Designing a Minibinder Against a Tick Protein

The target is a putative secreted protein from the tick Ixodes ricinus. Its binding site is a surface of tyrosine-rich strands, bordered by loops carrying both polar and hydrophobic side chains.

Target sequence: MIAALFLVIQLLGQSESQTILCDGDFPNATEVMVKLPRTYRLQSAFNVSNLDCVYQVFYNITHRNKTYKKYNLVYMYTVKKYKDFQDQPFYVRGVENYTIILAYKPDEYFQPEKKELILYSDKETCMVTKDPNSHFTSNVCSLLVTEASFYDPRKECTQAFIRHCGHAAYNFTSISRCVNRTDYN

The binder has 64 residues and three helices, the first lying against the target's strands.

Starting sequence: MSKRVRKIIARMIFFLFAAQQSGDINENIRRMVADVREQYPDATDEEIREALAEFLEEQGLPPV

The two are predicted to dock like this:
Amino acid sequence: MIAALFLVIQLLGQSESQTILCDGDFPNATEVMVKLPRTYRLQSAFNVSNLDCVYQVFYNITHRNKTYKKYNLVYMYTVKKYKDFQDQPFYVRGVENYTIILAYKPDEYFQPEKKELILYSDKETCMVTKDPNSHFTSNVCSLLVTEASFYDPRKECTQAFIRHCGHAAYNFTSISRCVNRTDYN
Amino acid sequence: MSKRVRKIIARMIFFLFAAQQSGDINENIRRMVADVREQYPDATDEEIREALAEFLEEQGLPPV
Repeated sequence: MIAALFLVIQLLGQSESQTILCDGDFPNATEVMVKLPRTYRLQSAFNVSNLDCVYQVFYNITHRNKTYKKYNLVYMYTVKKYKDFQDQPFYVRGVENYTIILAYKPDEYFQPEKKELILYSDKETCMVTKDPNSHFTSNVCSLLVTEASFYDPRKECTQAFIRHCGHAAYNFTSISRCVNRTDYN
Repeated sequence: MSKRVRKIIARMIFFLFAAQQSGDINENIRRMVADVREQYPDATDEEIREALAEFLEEQGLPPV
């Protein structure tokens, strides 16, 4: 009886799936932002067919008397055949290991916060990111890549997306409308 | 569809992929509408309703 119970406990422990940690999982978020300051969304676990391309730009300097470094989100959209763009500046309030703490205002102490997890990065071409508070679905989970790798991503990057986000609900096909934009801090 | 309604729809799409969310879809719709009103204070209730109806249809979500 005791031996049978021990065996059952062993099998239950193995069936409680272990997350396989791979090289590049849960990296230092500051290092990733510094090494990959401009990245483009390639895959999303959420359907975003109105978006032509999306990118983000980290500015590793503070100026104009601001407290927090800018991390700008830019999206090119199409609605009823009309194309335009919009941006949303975020501001890096802090970093906790692989977690970025984002603020909406550049220097206000009391304000709402948003968290962004960096689940994977090769620190050269890509990162996989997730909003931990997306309770709708797990679909606010994305693969972001450099311009140079957008049309030929590394397999490690697409495999990391599957490992952390599951299968893509949407694949971006072009960044041609995003690469010609000038962005300022 | 007016230019402002298109911009409102684009802001609603932003909310789905980038803005702070909760586990309650009705609360998220309320937060999304509140964000739209903050960004577009001149938007009329009719413009917001038109944008929301189109947004929900395009996302495959039930109408409200």

Every structure and binding outcome here is a computer prediction, with no laboratory measurement behind it. Each mutant is made from and compared with the current lead, the best design so far. Substitutions are always in the binder, and the target's residues are identified as such.

1. What happens with R11N, in helix 1? Prediction: The mutant underperforms the starting design in silico and is dropped. R11 hydrogen bonds to target Q88, whereas the mutant cannot be placed reliably. Asparagine may be too short to reach that partner.

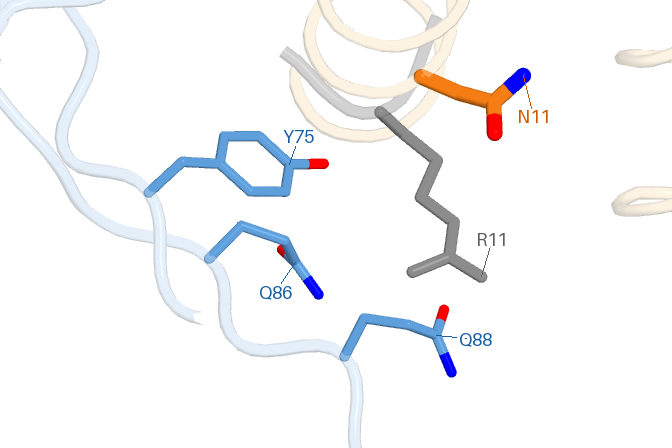
R11N near target Y75, Q86 and Q88, with the old side chain gray, the new one orange and target residues blue. Throughout, dashed lines are the polar contacts of just the one model drawn; the discussion ignores those that don't recur across predictions.

2. How does E58D, in helix 3, fare? Prediction: It outperforms in silico and becomes the current lead. E58 hydrogen bonds to target N50; D58 rests against that residue and makes a backbone hydrogen bond to target S49. The charge is unchanged, so the shorter side chain may simply fit this loop better.

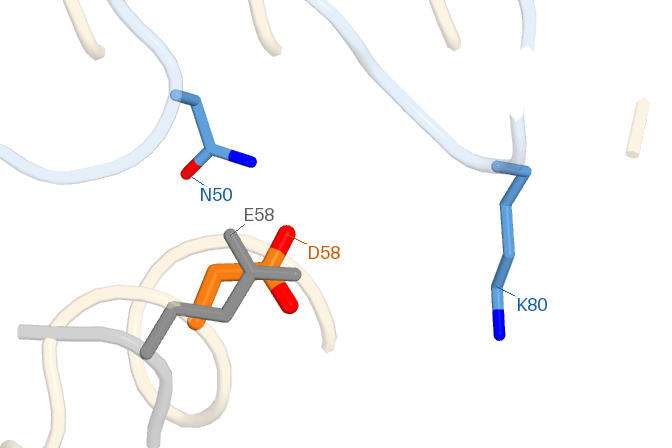
E58D with target N50 and K80.

3. What about Q20E and S22T, in the loop after helix 1? Prediction: Together they underperform in silico, and neither is kept. Both original residues only graze the target. E20 gains a hydrogen bond to target H135, and T22 brushes target F136, but binder L16 loses its packing against that phenylalanine. The new bond may not repay such rearrangements.

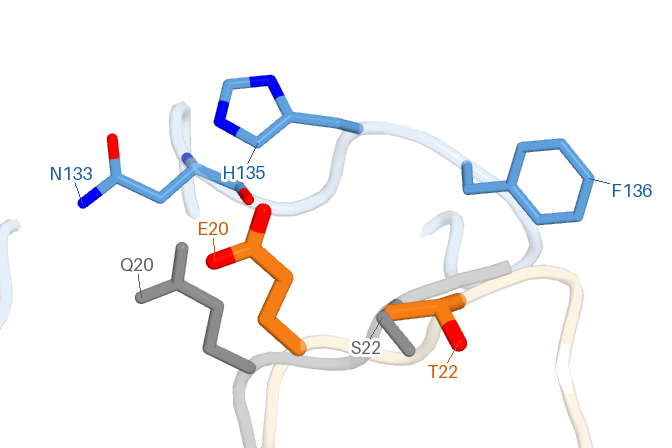
Q20E and S22T near target N133, H135 and F136, with the old binder overlaid on the new pose.

4. What follows from I13L in helix 1 with Q21P in the loop? Prediction: This mutant underperforms badly in silico and is discarded. I13 sits against target N50 and L51, and Q21 hydrogen bonds to the backbone of target F136; afterward, no dependable binding arrangement emerges. Leucine branches differently, while proline restricts the loop and cannot donate a hydrogen bond. Either could be responsible.

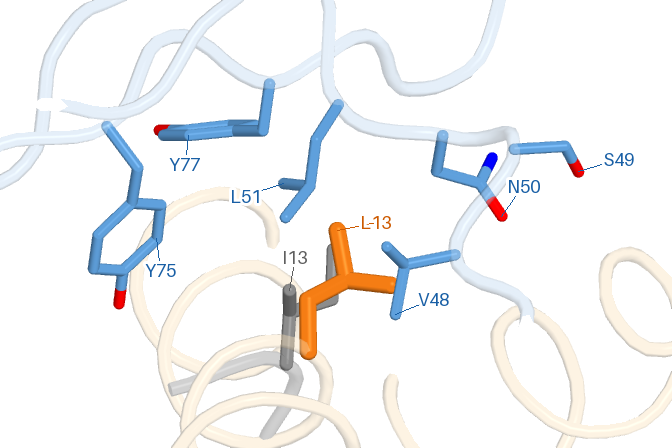
I13L with target V48, S49, N50, L51, Y75 and Y77.

5. What if helix 1 takes R6F and A10G? Prediction: The pair outperforms by a wide margin in silico, and both are carried forward. R6 lies against target V79 and Y82. F6 keeps those contacts and adds target Y77, K83 and D84, with a backbone hydrogen bond to that Y77. G10 gives up alanine's packing against target Y77 but retains the backbone hydrogen bond to target Y75. Plausibly the ring suits this aromatic patch while glycine lets the helix settle closer, though their shares cannot be separated.

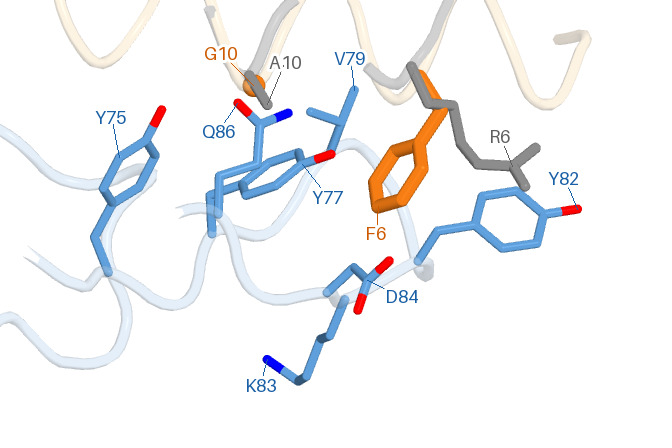
R6F and A10G among target Y75, Y77, V79, Y82 and D84.

6. How do K7R in helix 1 and A19G in the loop compare? Prediction: They outperform in silico, giving a new current lead. R7 keeps lysine's backbone hydrogen bond to target Q86, adding a salt bridge to target D84 and a hydrogen bond to the backbone of target F85. Position 19 makes only glancing contact either way. Arginine's contacts are more conspicuous, but glycine's flexibility could also explain the gain.

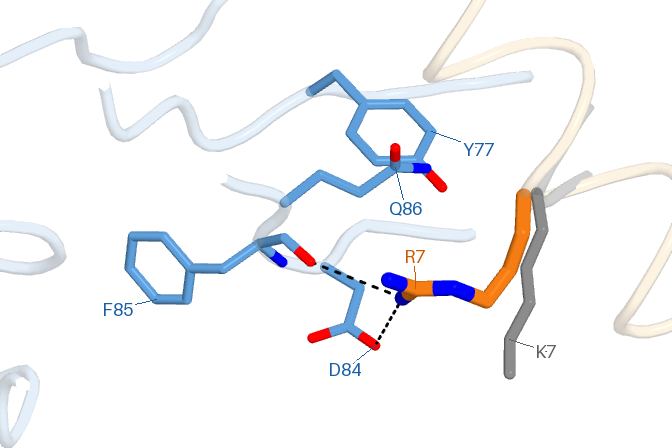
K7R with target Y77, D84, F85 and Q86.

7. What comes of G10W in helix 1 plus D58N in helix 3? Prediction: In silico the mutant greatly underperforms, so the current lead stands. W10 presses against target V48, N50, L51, Y77 and V79, but the backbone hydrogen bonds to target Y75 and Y77 disappear. Position 58 goes from marginal contact to none that persists. The bulky indole probably props the helix away from the strands.

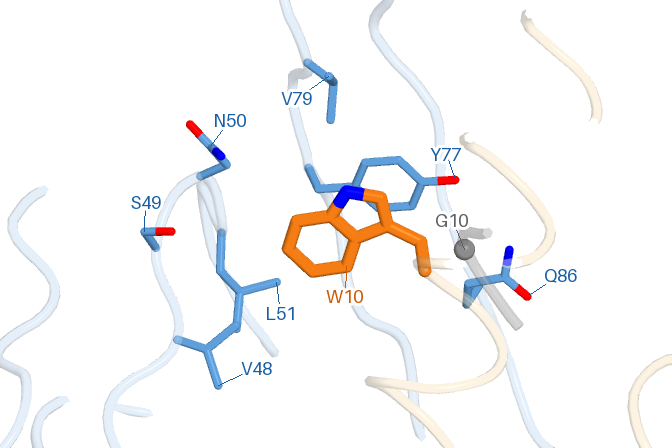
G10W amid target V48, N50, L51, Y77 and V79.

8. How does R11N behave in the current lead? Prediction: It underperforms in silico here too, and R11 stays. The hydrogen bond to target Q88 is lost, and N11 only skims target Y75, Q86 and Q88. This suggests that a polar group at this position also needs reach.

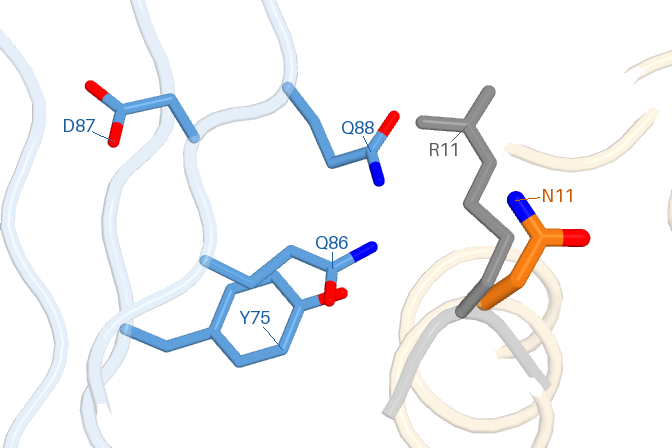
R11N with target Y75, Q86, D87 and Q88.

9. What if F6R and R7K restore two starting residues in helix 1? Prediction: The reversion underperforms in silico and is set aside. K7 preserves arginine's contacts, including the salt bridge to target D84. R6, however, retains only target Y82 from phenylalanine's broad footprint, making position 6 the likelier source of the loss.

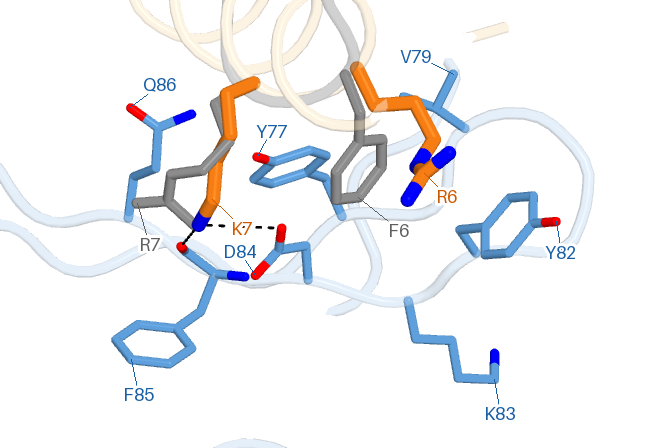
F6R and R7K near target Y77, V79, Y82, D84 and Q86.

10. Where do I13M in helix 1 and Q59M in helix 3 leave the design? Prediction: It underperforms heavily in silico, and both are rejected. M13 still meets target N50 and Y77 but loses target L51. M59 cannot reproduce glutamine's hydrogen bond to target N50. Both substitutions thus appear to loosen the hold on the same target loop.

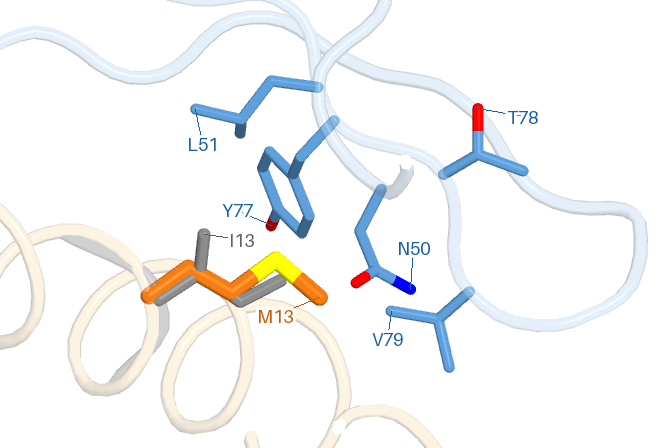
I13M with target N50, L51, Y77, T78 and V79.

11. What is the effect of R11H in helix 1 with G23Y in the loop? Prediction: The combination underperforms in silico and goes no further. Y23 reaches target H135, where glycine has no lasting contact, but H11 loses the hydrogen bond to target Q88. Like asparagine, histidine may be too short.

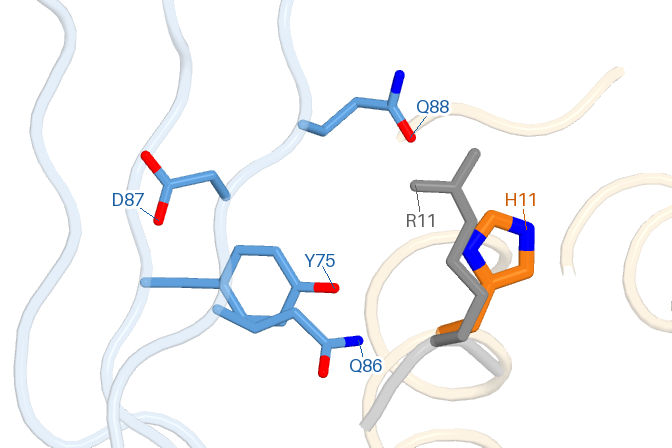
R11H beside target Y75, Q86, D87 and Q88.

12. How about F6L in helix 1 and E38D in helix 2? Prediction: The mutant roughly matches the current lead in silico and is not adopted. L6 keeps all of phenylalanine's partners except target K83, and D38 maintains the salt bridge to target K105. Position 6 therefore seems to call for hydrophobic bulk, with aromaticity optional.

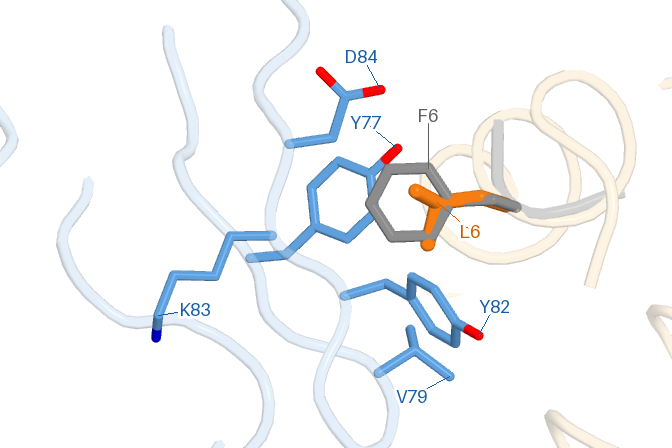
F6L with target Y77, V79, Y82, K83 and D84.

13. What do F6N and F14D do in helix 1? Prediction: They underperform severely in silico and are discarded. F6 covers the patch around target Y77, while F14 nestles among target L73, Y75, Q88 and F90. With both replaced, the binder's placement becomes uncertain. Losing two hydrophobic faces and putting a charge in a largely nonpolar pocket are both likely to be costly.

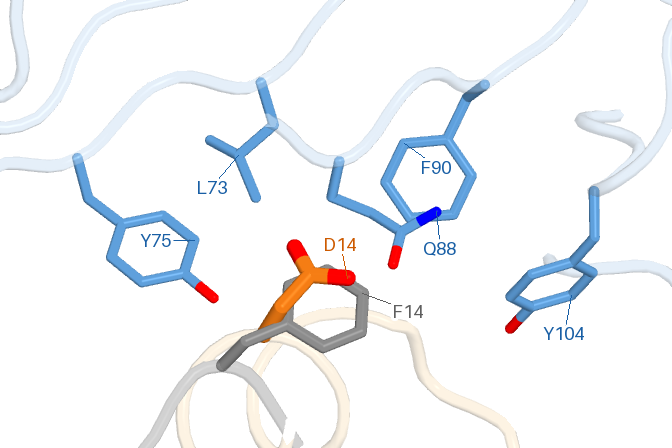
F14D among target L73, Y75, Q88, F90 and Y104.

14. What does I25Y, in helix 2, change? Prediction: This single substitution outperforms in silico and joins the current lead. Isoleucine hardly reaches target F136, whereas tyrosine lies against it. Binder M32 also gains contact with that ring, and binder L16 and Q20 add hydrogen bonds to target T137 and Y104, respectively. The larger aromatic side chain may help cradle this target loop.

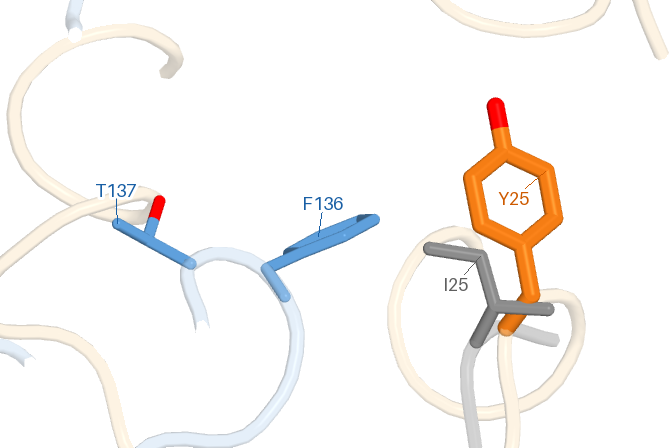
I25Y with target F136 and T137.

15. How does G10W fare alongside D58Q? Prediction: The mutant underperforms by a large margin in silico and is dropped. W10 now leans on target Y77 and D84, the backbone hydrogen bond to target Y75 is gone, and binder F6 loses target Y77. Q58 also forfeits the backbone hydrogen bond to target S49. Crowding by tryptophan is again a reasonable explanation.

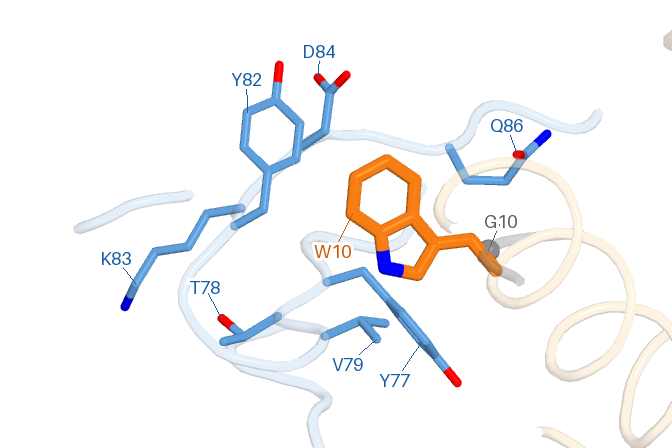
G10W near target Y77, V79, Y82, D84 and Q86.

16. And G10W with the loop substitution A18K? Prediction: This pair also underperforms sharply in silico, leaving the current lead in place. G10 and A18 make backbone hydrogen bonds to target Y75 and Y104, respectively, but the mutant finds no convincing position. Tryptophan is never tested alone, yet three large losses with different companions point toward it.

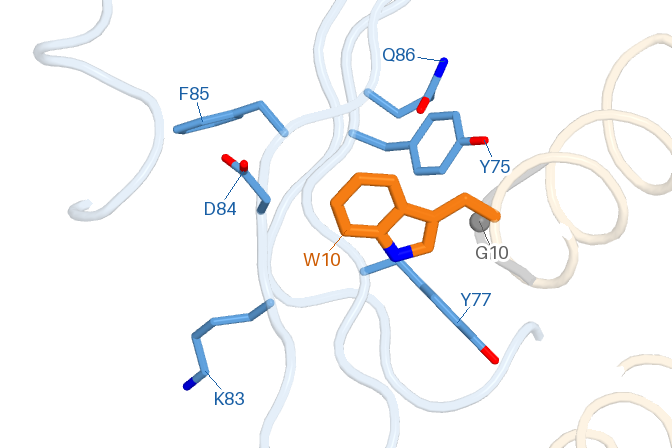
G10W with target Y75, Y77, K83, D84, F85 and Q86.

17. What results from R7T, in helix 1? Prediction: Performance is about level in silico, and R7 is retained. Threonine loses the salt bridge to target D84 and the bond to target F85, keeping only the backbone hydrogen bond to target Q86. Arginine's extra contacts apparently add little, perhaps because water competes for these polar groups.

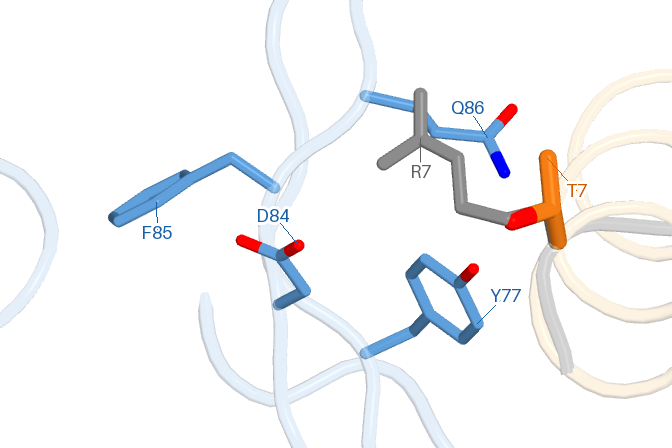
R7T beside target Y77, D84, F85 and Q86.

18. What happens with Q21T, in the loop? Prediction: The mutant runs about even in silico, so Q21 stays. Both residues rest against target F136 and hydrogen bond to the backbone of target H135 and F136. A smaller polar residue seems able to do the same job.

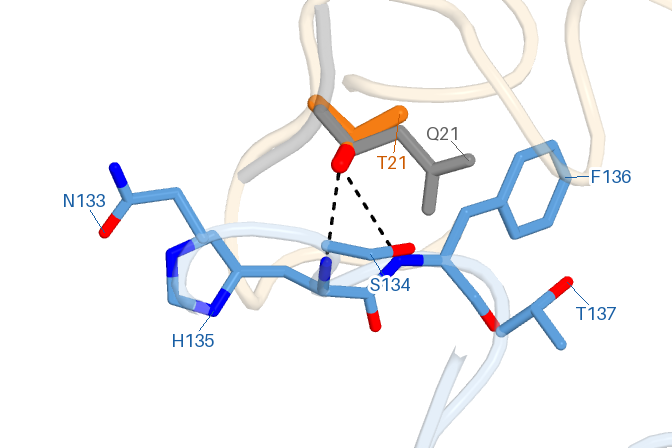
Q21T with target N133, S134, H135, F136 and T137.

The best design overall is mutant 14, carrying R6F, K7R, A10G, A19G, I25Y and E58D. It far outperforms the start in silico, and its interface is predicted with confidence.

Final sequence: MSKRVFRIIGRMIFFLFAGQQSGDYNENIRRMVADVREQYPDATDEEIREALAEFLEDQGLPPV

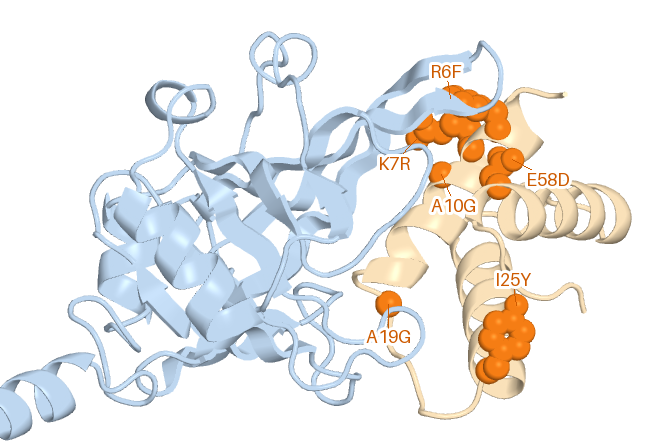
The final complex, with the target pale blue, the binder pale orange and side chains that differ from the start as orange spheres.

What, then, does this target want from a binder? The predictions favor a helix lying close along the strands, with a sizeable hydrophobic residue at binder position 6, glycine at 10 and a long hydrogen bond donor, arginine, at 11. Binder I13, F14 and F17 supply hydrophobic packing around target L51, L73 and Y75, although F17 is never varied. At the edges, the predictions favor tyrosine at 25 against target F136 and aspartate at 58, with binder Q59 helping to hold target S49 and N50. Positions 7 and 21 each tolerate threonine.

The computed results argue against shortening binder residue 11. From paired substitutions, and so less certainly, they also argue against bulk at 10, polar or charged residues at 6 and 14, reshaping I13, proline at 21 and removing the amide at 59.